Side-chain recognition at an RCK N-terminal domain

A surface that mixes aliphatic and charged side chains asks a binder to cover hydrocarbon without stranding charges away from water or a partner. Here that surface spans helices and strands of an RCK N-terminal domain-containing protein from Campylobacterota, and the partner is a helical minibinder of 86 residues.

Target sequence: MRNLSSIADLILKEEDPTSIESYGVDRLKNHIIVLGYGRLGRKICEKLEAASMQYIAIESNIYNVKEAQKQGKNVIFGNAGKKSILESVNIHEASTVIVALDNMEKLHLVCDILEKMAPRAKIVAKVNRFKEKDALIEEFPHYEIVVGTEQVARGMFEASKVCRI

Starting binder: MSKKEKLKFAEKLIEAMKENDKEVIEEGKKELKKLLKKAEKDGGGDDKKDKKKMLKELLEMLDNYDDDTDEDEIIIFAVFLIILIN

Computed backbone of the complex, before any changes:
């Protein structure tokens, strides 16, 4: 059984009025949804903006959301594991969902929900290890998984860069 | 190209960036440039406009690729390439 949050966390994350009213999200169609606005999610959104692609991001850290909204970024506060939050970004009409979550338990929970709520959308998820990709594809064989460098391979890659410099 | 062939192309190019295989990266640039030229000639609809935008961004990322390219940039490239071909 997945437990995502305490009652207090749930109430605070889901009752933020900026998550629903700010962006006219019920008009979005064929847009890209980015789940997570950490280091990678922010960089993905910056590139989407540079490409003039329509997107909206969901982030559960309210301080990251407030900073992003001050800069005019299309980011809302919410728990991507909650049906009501995904509905608020019109997930049924999205063309693509990018899962940029760092926590594998949360990522897996979100993927379970995406199977029900976005069966026609293209799902692209980032994981850190090939073992994580193998596990995820076994359950969700139609997802596209991008693997970051494993810790050992990352060490070899970084050493190569130092030697060149 | 079929979807299977497109995914194979994407995997080969992403792996080449992770391994710094410059020959395969140059082949990928040429292929993406051919796709962009085709998209520019076809013109029209919203899907083709978004495809052109994505192709231009991918080519810029590949033009900026070097031995010092951060892993995040390779991951972002991979995400965008996969979005393009699906």
């Amino acid at each position: 059984m997945r437990n995502l949050s305490s009652i207090a966390d749930l109430i605070l994350k889901e009752e933020d009025p900026t998550s629903i009213e700010s962006y006219g999200v019920d008009r979005l169609k064929n847009h890209i949804i980015v789940l997570g606005y950490g280091r990678l999610g922010r960089k993905i959104c910056e590139k989407l903006e540079a490409a003039s692609m329509q997107y909206i991001a969901i982030e559960s850290n309210i301080y990251n959301v407030k900073e992003a909204q001050k800069q005019g970024k299309n980011v809302i506060f919410g728990n991507a594991g909650k049906k009501s939050i995904l509905e608020s970004v019109n997930i049924h009409e999205a063309s693509t969902v990018i899962v940029a979550l760092d926590n594998m338990e949360k990522l897996h929970l979100v993927c379970d929900i995406l199977e029900k709520m976005a069966p026609r959308a293209k799902i692209v998820a980032k994981v850190n290890r090939f073992k994580e990709k193998d596990a995820l594809i076994e359950e969700f064989p139609h997802y596209e998984i991008v693997v970051g460098t494993e810790q050992v391979a990352r060490g070899m890659f970084e050493a190569s860069k130092v030697c060149r410099i | 190209m079929s979807k299977k062939e497109k995914l194979k192309f994407a995997e080969k190019l992403i792996e080449a960036m992770k391994e710094n295989d410059k020959e395969v990266i140059e082949e990928g640039k040429k292929e993406l440039k051919k796709l962009l030229k085709k998209a520019e000639k076809d013109g029209g609809g919203d899907d083709k406009k978004d495809k052109k935008k994505m192709l231009k961004e991918l080519l810029e990322m590949l033009d900026n690729y070097d031995d010092d390219t951060d892993e995040d940039e390779i991951i972002i490239f991979a995400v965008f390439l996969i979005i393009l071909i699906n």

All structures and outcomes here are computed predictions about the interface, not measurements. Each step makes substitutions in the reference, the best binder so far, and is compared with it.

1. Phe80 to Trp and Ile82 to Leu alter the binder's fourth helix, where Phe80 lies against target Lys47 and Leu48, and Ile82 against target Glu144. The model says the pair weakens the interface, so the starting binder remains the reference. Both positions keep their partners and Trp80 adds target Ala51, but binder Asp50 leaves target Met53. The larger ring may disturb the neighbouring fit, though Leu82 could also be responsible.

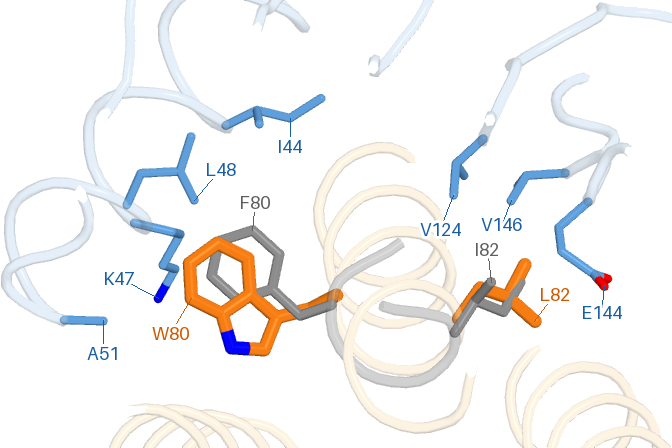
Phe80 to Trp and Ile82 to Leu, with old side chains gray, new ones orange and target residues, including Lys47, Leu48 and Glu144, blue. Each close-up shows one of several predicted models, with close polar atoms joined by dashes; the description keeps to bonds found in a majority of the models.

2. Glu71 to Lys replaces a hydrogen-bond partner of the target's Thr149 backbone, and Phe80 to Ile removes the ring beside target Lys47 and Leu48. The result is predicted to bind far more loosely than the reference. The hydrogen bond goes, the binder shifts, and its Asp72 loses a salt bridge to target Lys43. Either the charge reversal or the smaller side chain could unseat the helix.

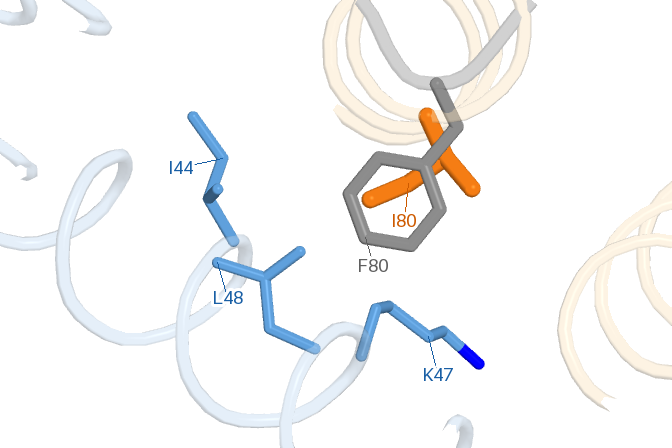
Phe80 to Ile beside target Ile44, Lys47 and Leu48.

3. Leu7 to Ala trims a first-helix residue that grazes target Glu144, while Ile76 to Gln changes one nestled against target Leu40, Lys43 and Lys47. The prediction is a severe impairment. The binder cannot be placed reliably, so its new contacts are unknown. A polar amide plausibly suits this patch of leucine and lysine hydrocarbon poorly.

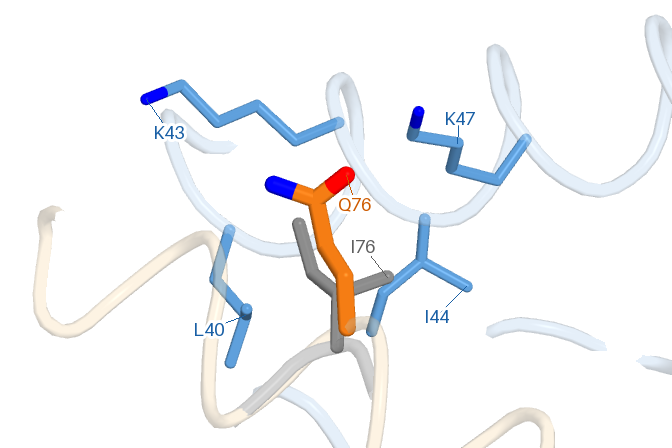
Ile76 to Gln among target Leu40, Lys43, Ile44 and Lys47.

4. Asp50 to Asn neutralizes a third-helix residue resting on target Met53, and Ile82 to Lys changes the neighbour of target Glu144. In sum, the model finds a large improvement, and this becomes the reference. Asn50 stays on Met53. Lys82 forms a salt bridge with Glu144 and lies along target Val124 and Val146, despite the like charge of target Lys133 nearby. Its charged tip and nonpolar stem probably suit this mixed strand surface, though Asn50 may share the credit.

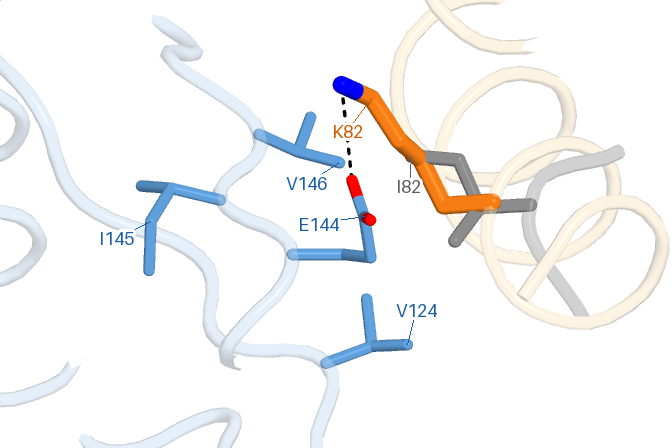
Ile82 to Lys near target Val124, Glu144 and Val146.

5. Glu15 to Gln, Lys18 to Ile, Glu57 to Leu and Val79 to Ile come together. Glu15 has no lasting contact, Lys18 hydrogen-bonds to the backbone of target Val147, Glu57 meets target Ala51, and Val79 covers target Ile98, Val124 and Val146. The computed effect on binding is favorable, and all four enter the reference. Gln15 skims target Gln151, Ile18 covers target Gln151, Val152 and Gly155, Leu57 adds target Lys47, and Ile79 keeps the same partners. Binder Asn50 and Glu71 also gain hydrogen bonds to target Asn30 and Thr149, respectively. Broader nonpolar coverage is a likely cause, but no substitution is isolated.

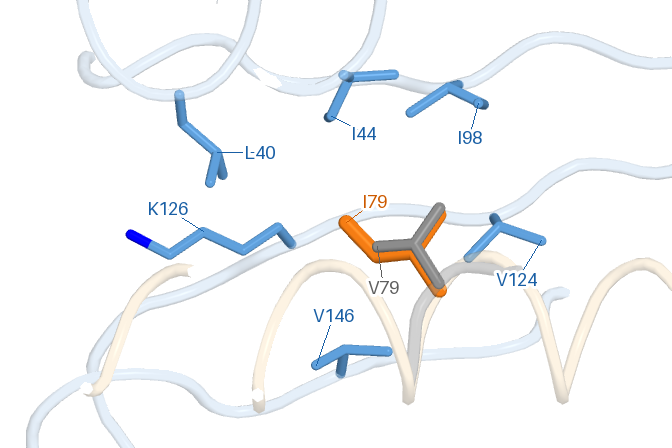
Val79 to Ile facing target Ile98, Val124 and Val146.

6. Glu71 to Asp shortens the side chain hydrogen-bonded to target Thr149, and Asn86 to Gln lengthens the terminal residue beside target Lys122 and Glu144. The predicted effect is neutral, and the reference stands. Asp71 loses the Thr149 bonds, while Gln86 trades a hydrogen bond with Lys122 for one with the backbone of target Ile123. Such bonds may yield little net gain where water competes for them.

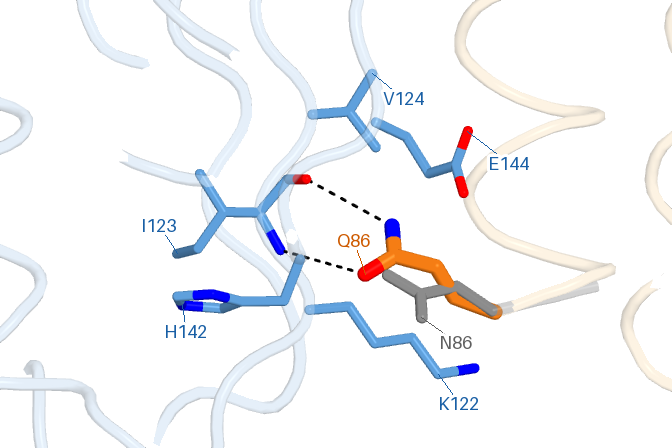
Asn86 to Gln near target Lys122, Ile123 and Glu144.

7. Glu71 to Asp, again beside target Thr149, accompanies Ile75 to Thr, at a position touching target Leu40, Lys126 and Gly148. The model says the interface stays about as strong, and neither is kept. Asp71 touches Thr149 without hydrogen bonding, and Thr75 retains Leu40 and Lys126. Threonine branches at the same carbon as isoleucine, which may preserve enough of the shape.

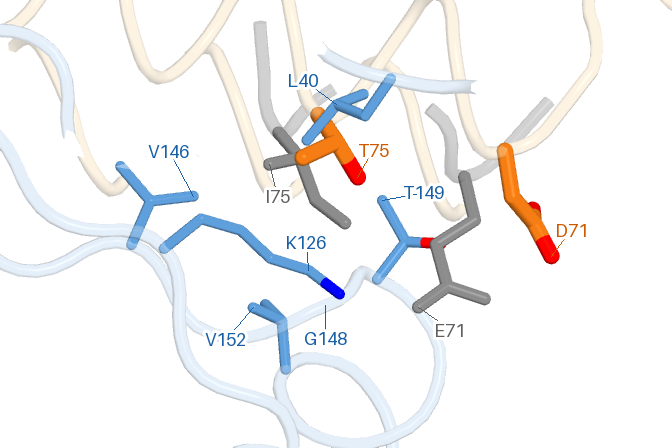
Ile75 to Thr and Glu71 to Asp near target Leu40, Lys126 and Thr149.

8. Ile75 to Thr, at target Leu40 and Lys126, now joins Ile83 to Val, which shortens a residue lying on target Thr96 and Ile98. This binder is predicted to be about as tight as the reference, which stays. Thr75 hydrogen-bonds to target Thr149 and Val83 adds target Val124, while binder Ile18 loses target Gln151 and Gly155. Gains and losses may cancel.

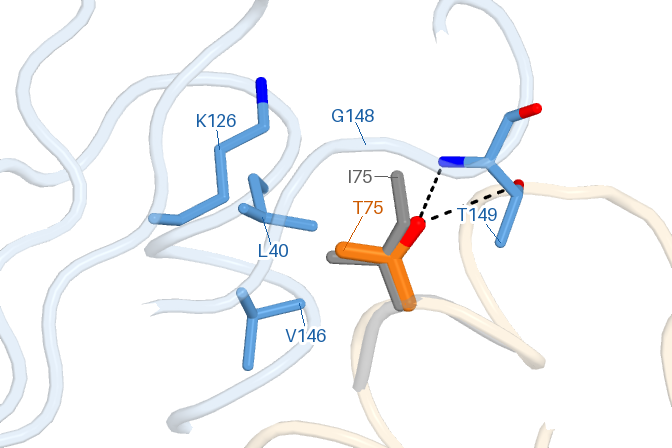
Ile75 to Thr beside target Leu40, Lys126 and Thr149.

9. Asn50 to Leu, Ile76 to Leu, Phe80 to Leu and Asn86 to Asp span the site. Asn50 meets target Asn30 and Met53, Ile76 and Phe80 share target Ile44 and Lys47, and Asn86 adjoins target Lys122 and Glu144. A large impairment is predicted. Leu50 lacks the hydrogen bond to Asn30, Leu76 loses target Leu40, Leu80 retains only Lys47, and Asp86 scarcely reaches Lys122. Leucine seems unable to reproduce the original packing, and Glu144 may repel the new acid.

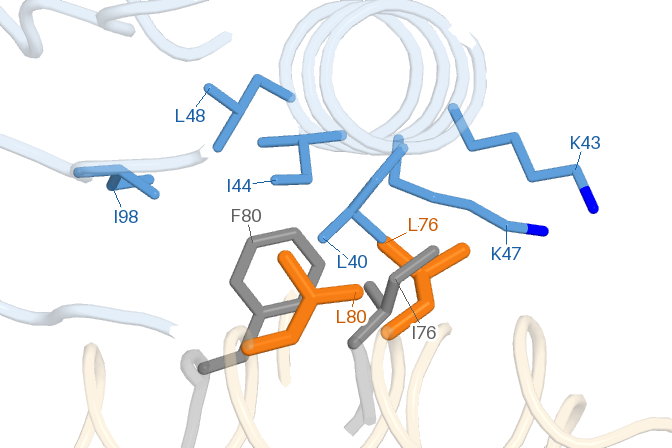
Ile76 to Leu and Phe80 to Leu against target Leu40, Ile44, Lys47 and Leu48.

10. Glu71 to Asp and Ile83 to Val shorten the side chains at target Thr149 and at target Thr96 and Ile98, respectively. Overall the computed change is neutral, and the reference is retained. Asp71 keeps only target Val152, while Val83 gains target Val124 but loses its backbone hydrogen bond to target Lys122. A smaller branched side chain appears sufficient on these strands.

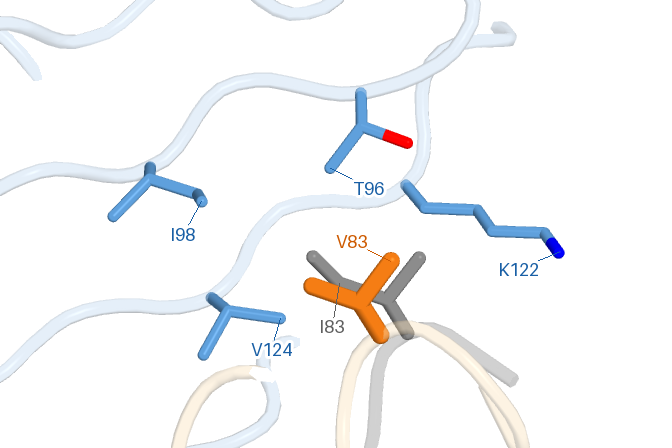
Ile83 to Val near target Thr96, Ile98, Lys122 and Val124.

11. Ile79 to Val restores the starting residue over target Ile98, Val124 and Val146, and Leu84 to Val alters one that only brushes target Lys122. The expected effect on binding is negligible, and neither is adopted. Val79 keeps the same partners, and Val84 has no persistent contact. This suggests that the gain in step 5 comes mainly from its other substitutions.

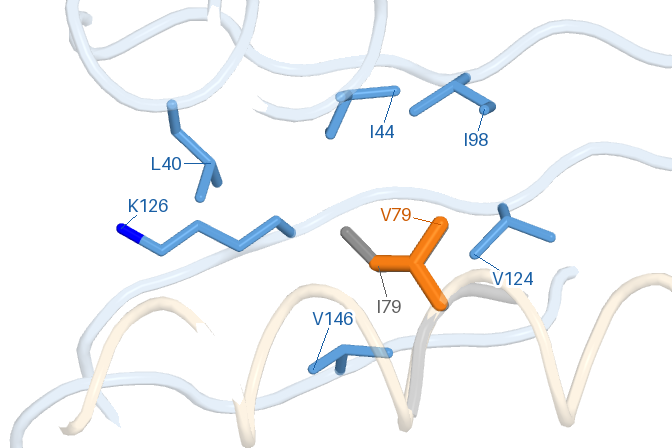
Ile79 to Val among target Ile98, Val124 and Val146.

12. Glu11 to Asp shortens a first-helix residue in marginal contact with target Gln151, alongside Ile79 to Val over the target's strands. The prediction is neutral for binding, leaving the reference in place. Asp11 makes no lasting contact, and Val79 again keeps its neighbours. Position 11 is probably too peripheral for this shortening to matter.

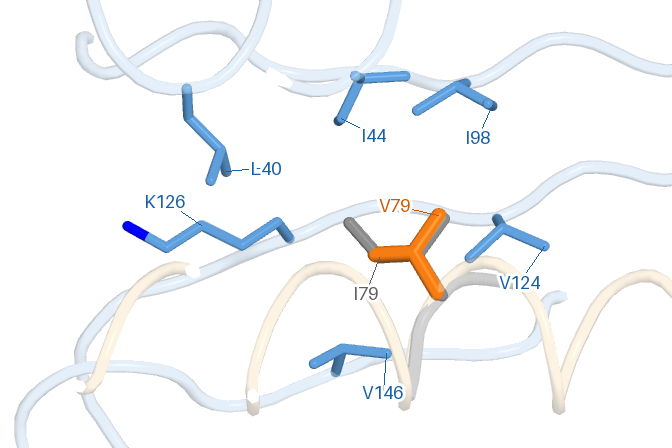
Ile79 to Val with target Leu40, Ile44, Ile98 and Val124.

13. Glu71 to Thr removes the carboxylate bonded to target Thr149, again with Ile79 to Val on the strand patch. The model says the interface holds about equally well, and the reference is unchanged. Thr71 touches target Val152 without the Thr149 bonds, and Val79 packs as before. Negative charge at position 71 thus appears dispensable.

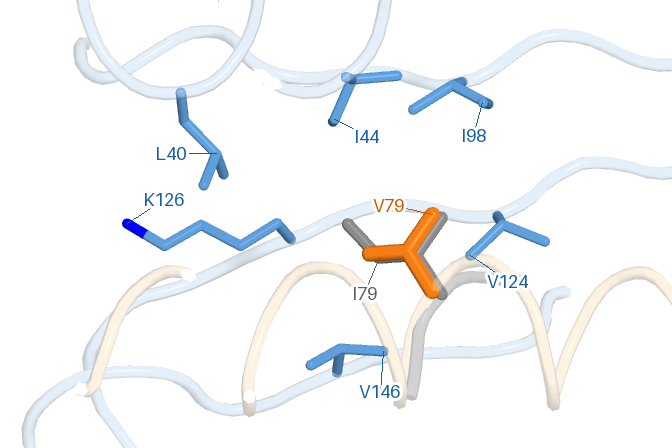
Ile79 to Val near target Ile98, Val124, Lys126 and Val146.

14. Glu11 to Gln, Lys53 to Arg, Asp72 to Gly and Ile76 to Tyr are combined. Glu11 grazes target Gln151, Lys53 hydrogen-bonds to the backbone of target Ser52, Asp72 pairs with target Arg39 and Lys43, and Ile76 sits against that same target helix. The result is predicted to be a far looser binder. Gln11 and Gly72 make no stable contact, and Arg53 loses Ser52, although Tyr76 keeps isoleucine's partners. The lost salt bridges are a likely cost, perhaps compounded by glycine's flexibility and tyrosine's bulk.

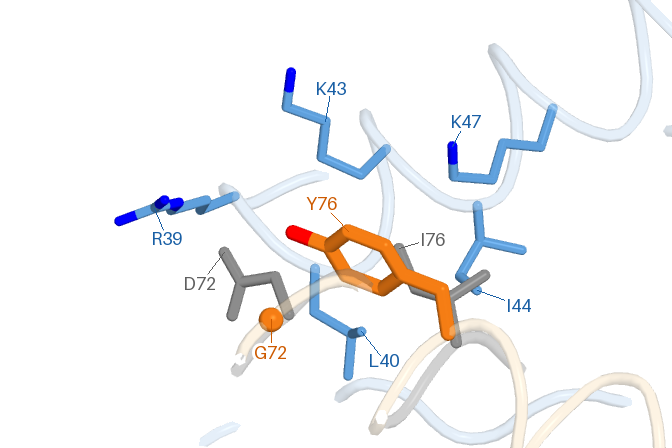
Ile76 to Tyr and Asp72 to Gly beside target Arg39, Leu40, Lys43 and Lys47.

15. Ile18 to Asn, Asp46 to Leu, Asn50 to Asp and Asp72 to Trp involve three helices. Ile18 covers target Gln151, Val152 and Gly155, Asp46 grazes target Asn30, Asn50 bonds to that residue's backbone, and Asp72 bridges target Arg39 and Lys43. The model points to a severe impairment. The binder shifts, Asn18 hardly reaches Gln151, and Leu46 and Asp50 meet target Met53. Trp72 lies against the basic residues but cannot pair with their charges, so lost electrostatics and lost packing at position 18 may both contribute.

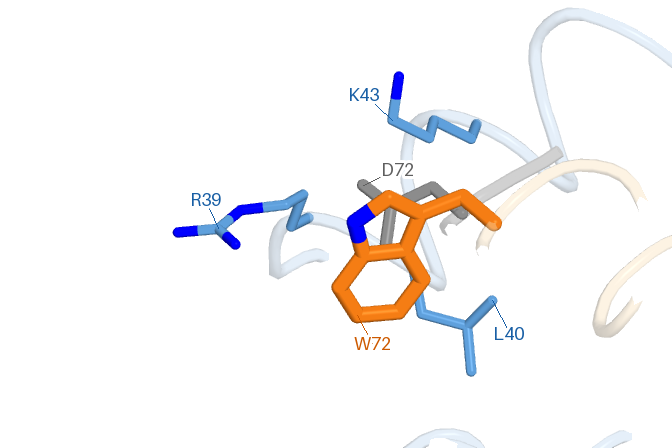
Asp72 to Trp against target Arg39, Leu40 and Lys43.

16. Leu7 to Ile, Ile75 to Leu, Ile76 to Leu and Ile79 to Ala are all aliphatic exchanges. Leu7 skims target Glu144, Ile75 and Ile76 share target Leu40, and Ile79 covers target Ile98, Val124 and Val146. Together they are a large predicted setback. Ile7 has no settled contact and both new leucines keep the old partners, but Ala79 loses Ile98 and hardly reaches the valines. Binder Glu71 also loses its bonds to target Thr149. Alanine probably leaves a cavity, though leucine's different branching may add to the cost.

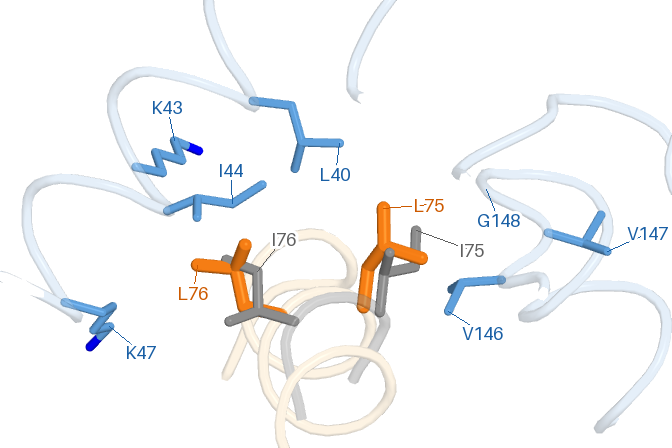
Ile75 to Leu and Ile76 to Leu near target Leu40, Ile44 and Val146.

17. Asp46 to Leu and Asn50 to Gln alter the neighbours of target Asn30, Glu71 to Leu the partner of target Thr149, and Ile83 to Tyr the residue on target Thr96 and Ile98. The computed effect on binding is strongly unfavorable. Leu46 remains marginal, and the hydrogen bonds to Asn30 and Thr149 disappear. Tyr83 reaches target Ile32 and Met53, giving up Ile98 and the backbone bond to target Lys122. Since earlier steps tolerate losing the Thr149 bonds, the bulky ring or the change at position 50 is a likelier cause.

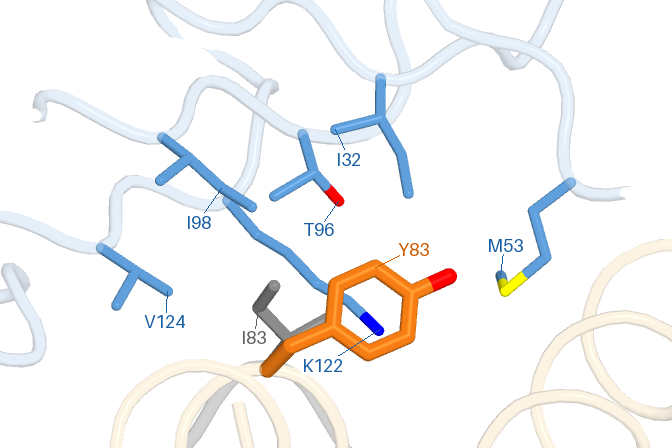
Ile83 to Tyr among target Ile32, Met53, Thr96 and Ile98.

The best design is the reference from step 5, carrying Glu15 to Gln, Lys18 to Ile, Asp50 to Asn, Glu57 to Leu, Val79 to Ile and Ile82 to Lys. Its interface is modelled with confidence and predicted to be far better than the starting one.

Final binder: MSKKEKLKFAEKLIQAMIENDKEVIEEGKKELKKLLKKAEKDGGGDDKKNKKKMLKLLLEMLDNYDDDTDEDEIIIFAIFLKILIN

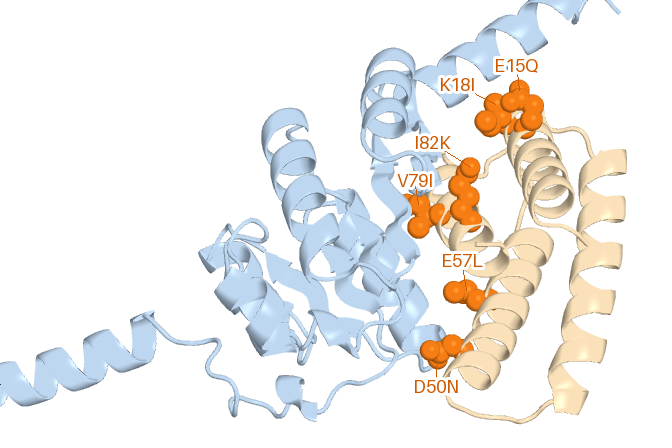
The final complex, with the target pale blue, the binder pale orange and side chains that differ from the start as orange spheres.

The predictions favor a binder whose fourth helix presents a closely fitted nonpolar face: Ile76 and Phe80 against the target helix bearing Ile44, and isoleucine or valine at positions 79 and 83 against the strands around target Ile98. Complementary charges border this face, with binder Asp72 at target Arg39 and Lys43, Glu73 at target Lys47, and Lys82 at target Glu144. On the binder's other helices, the favored combination is nonpolar Ile18 and Leu57 with neutral, polar Asn50. Position 71 accepts Glu, Asp or Thr, position 75 Ile or Thr, and position 86 Asn or Gln.

The predictions disfavor designs that remove Asp72, replace Ile76 or Phe80, shrink position 79 to alanine or put tyrosine at position 83. Each of these comes with other substitutions, so individual blame remains an inference. The pattern suggests that this target rewards matching shape and paired charges more than added hydrophobic bulk.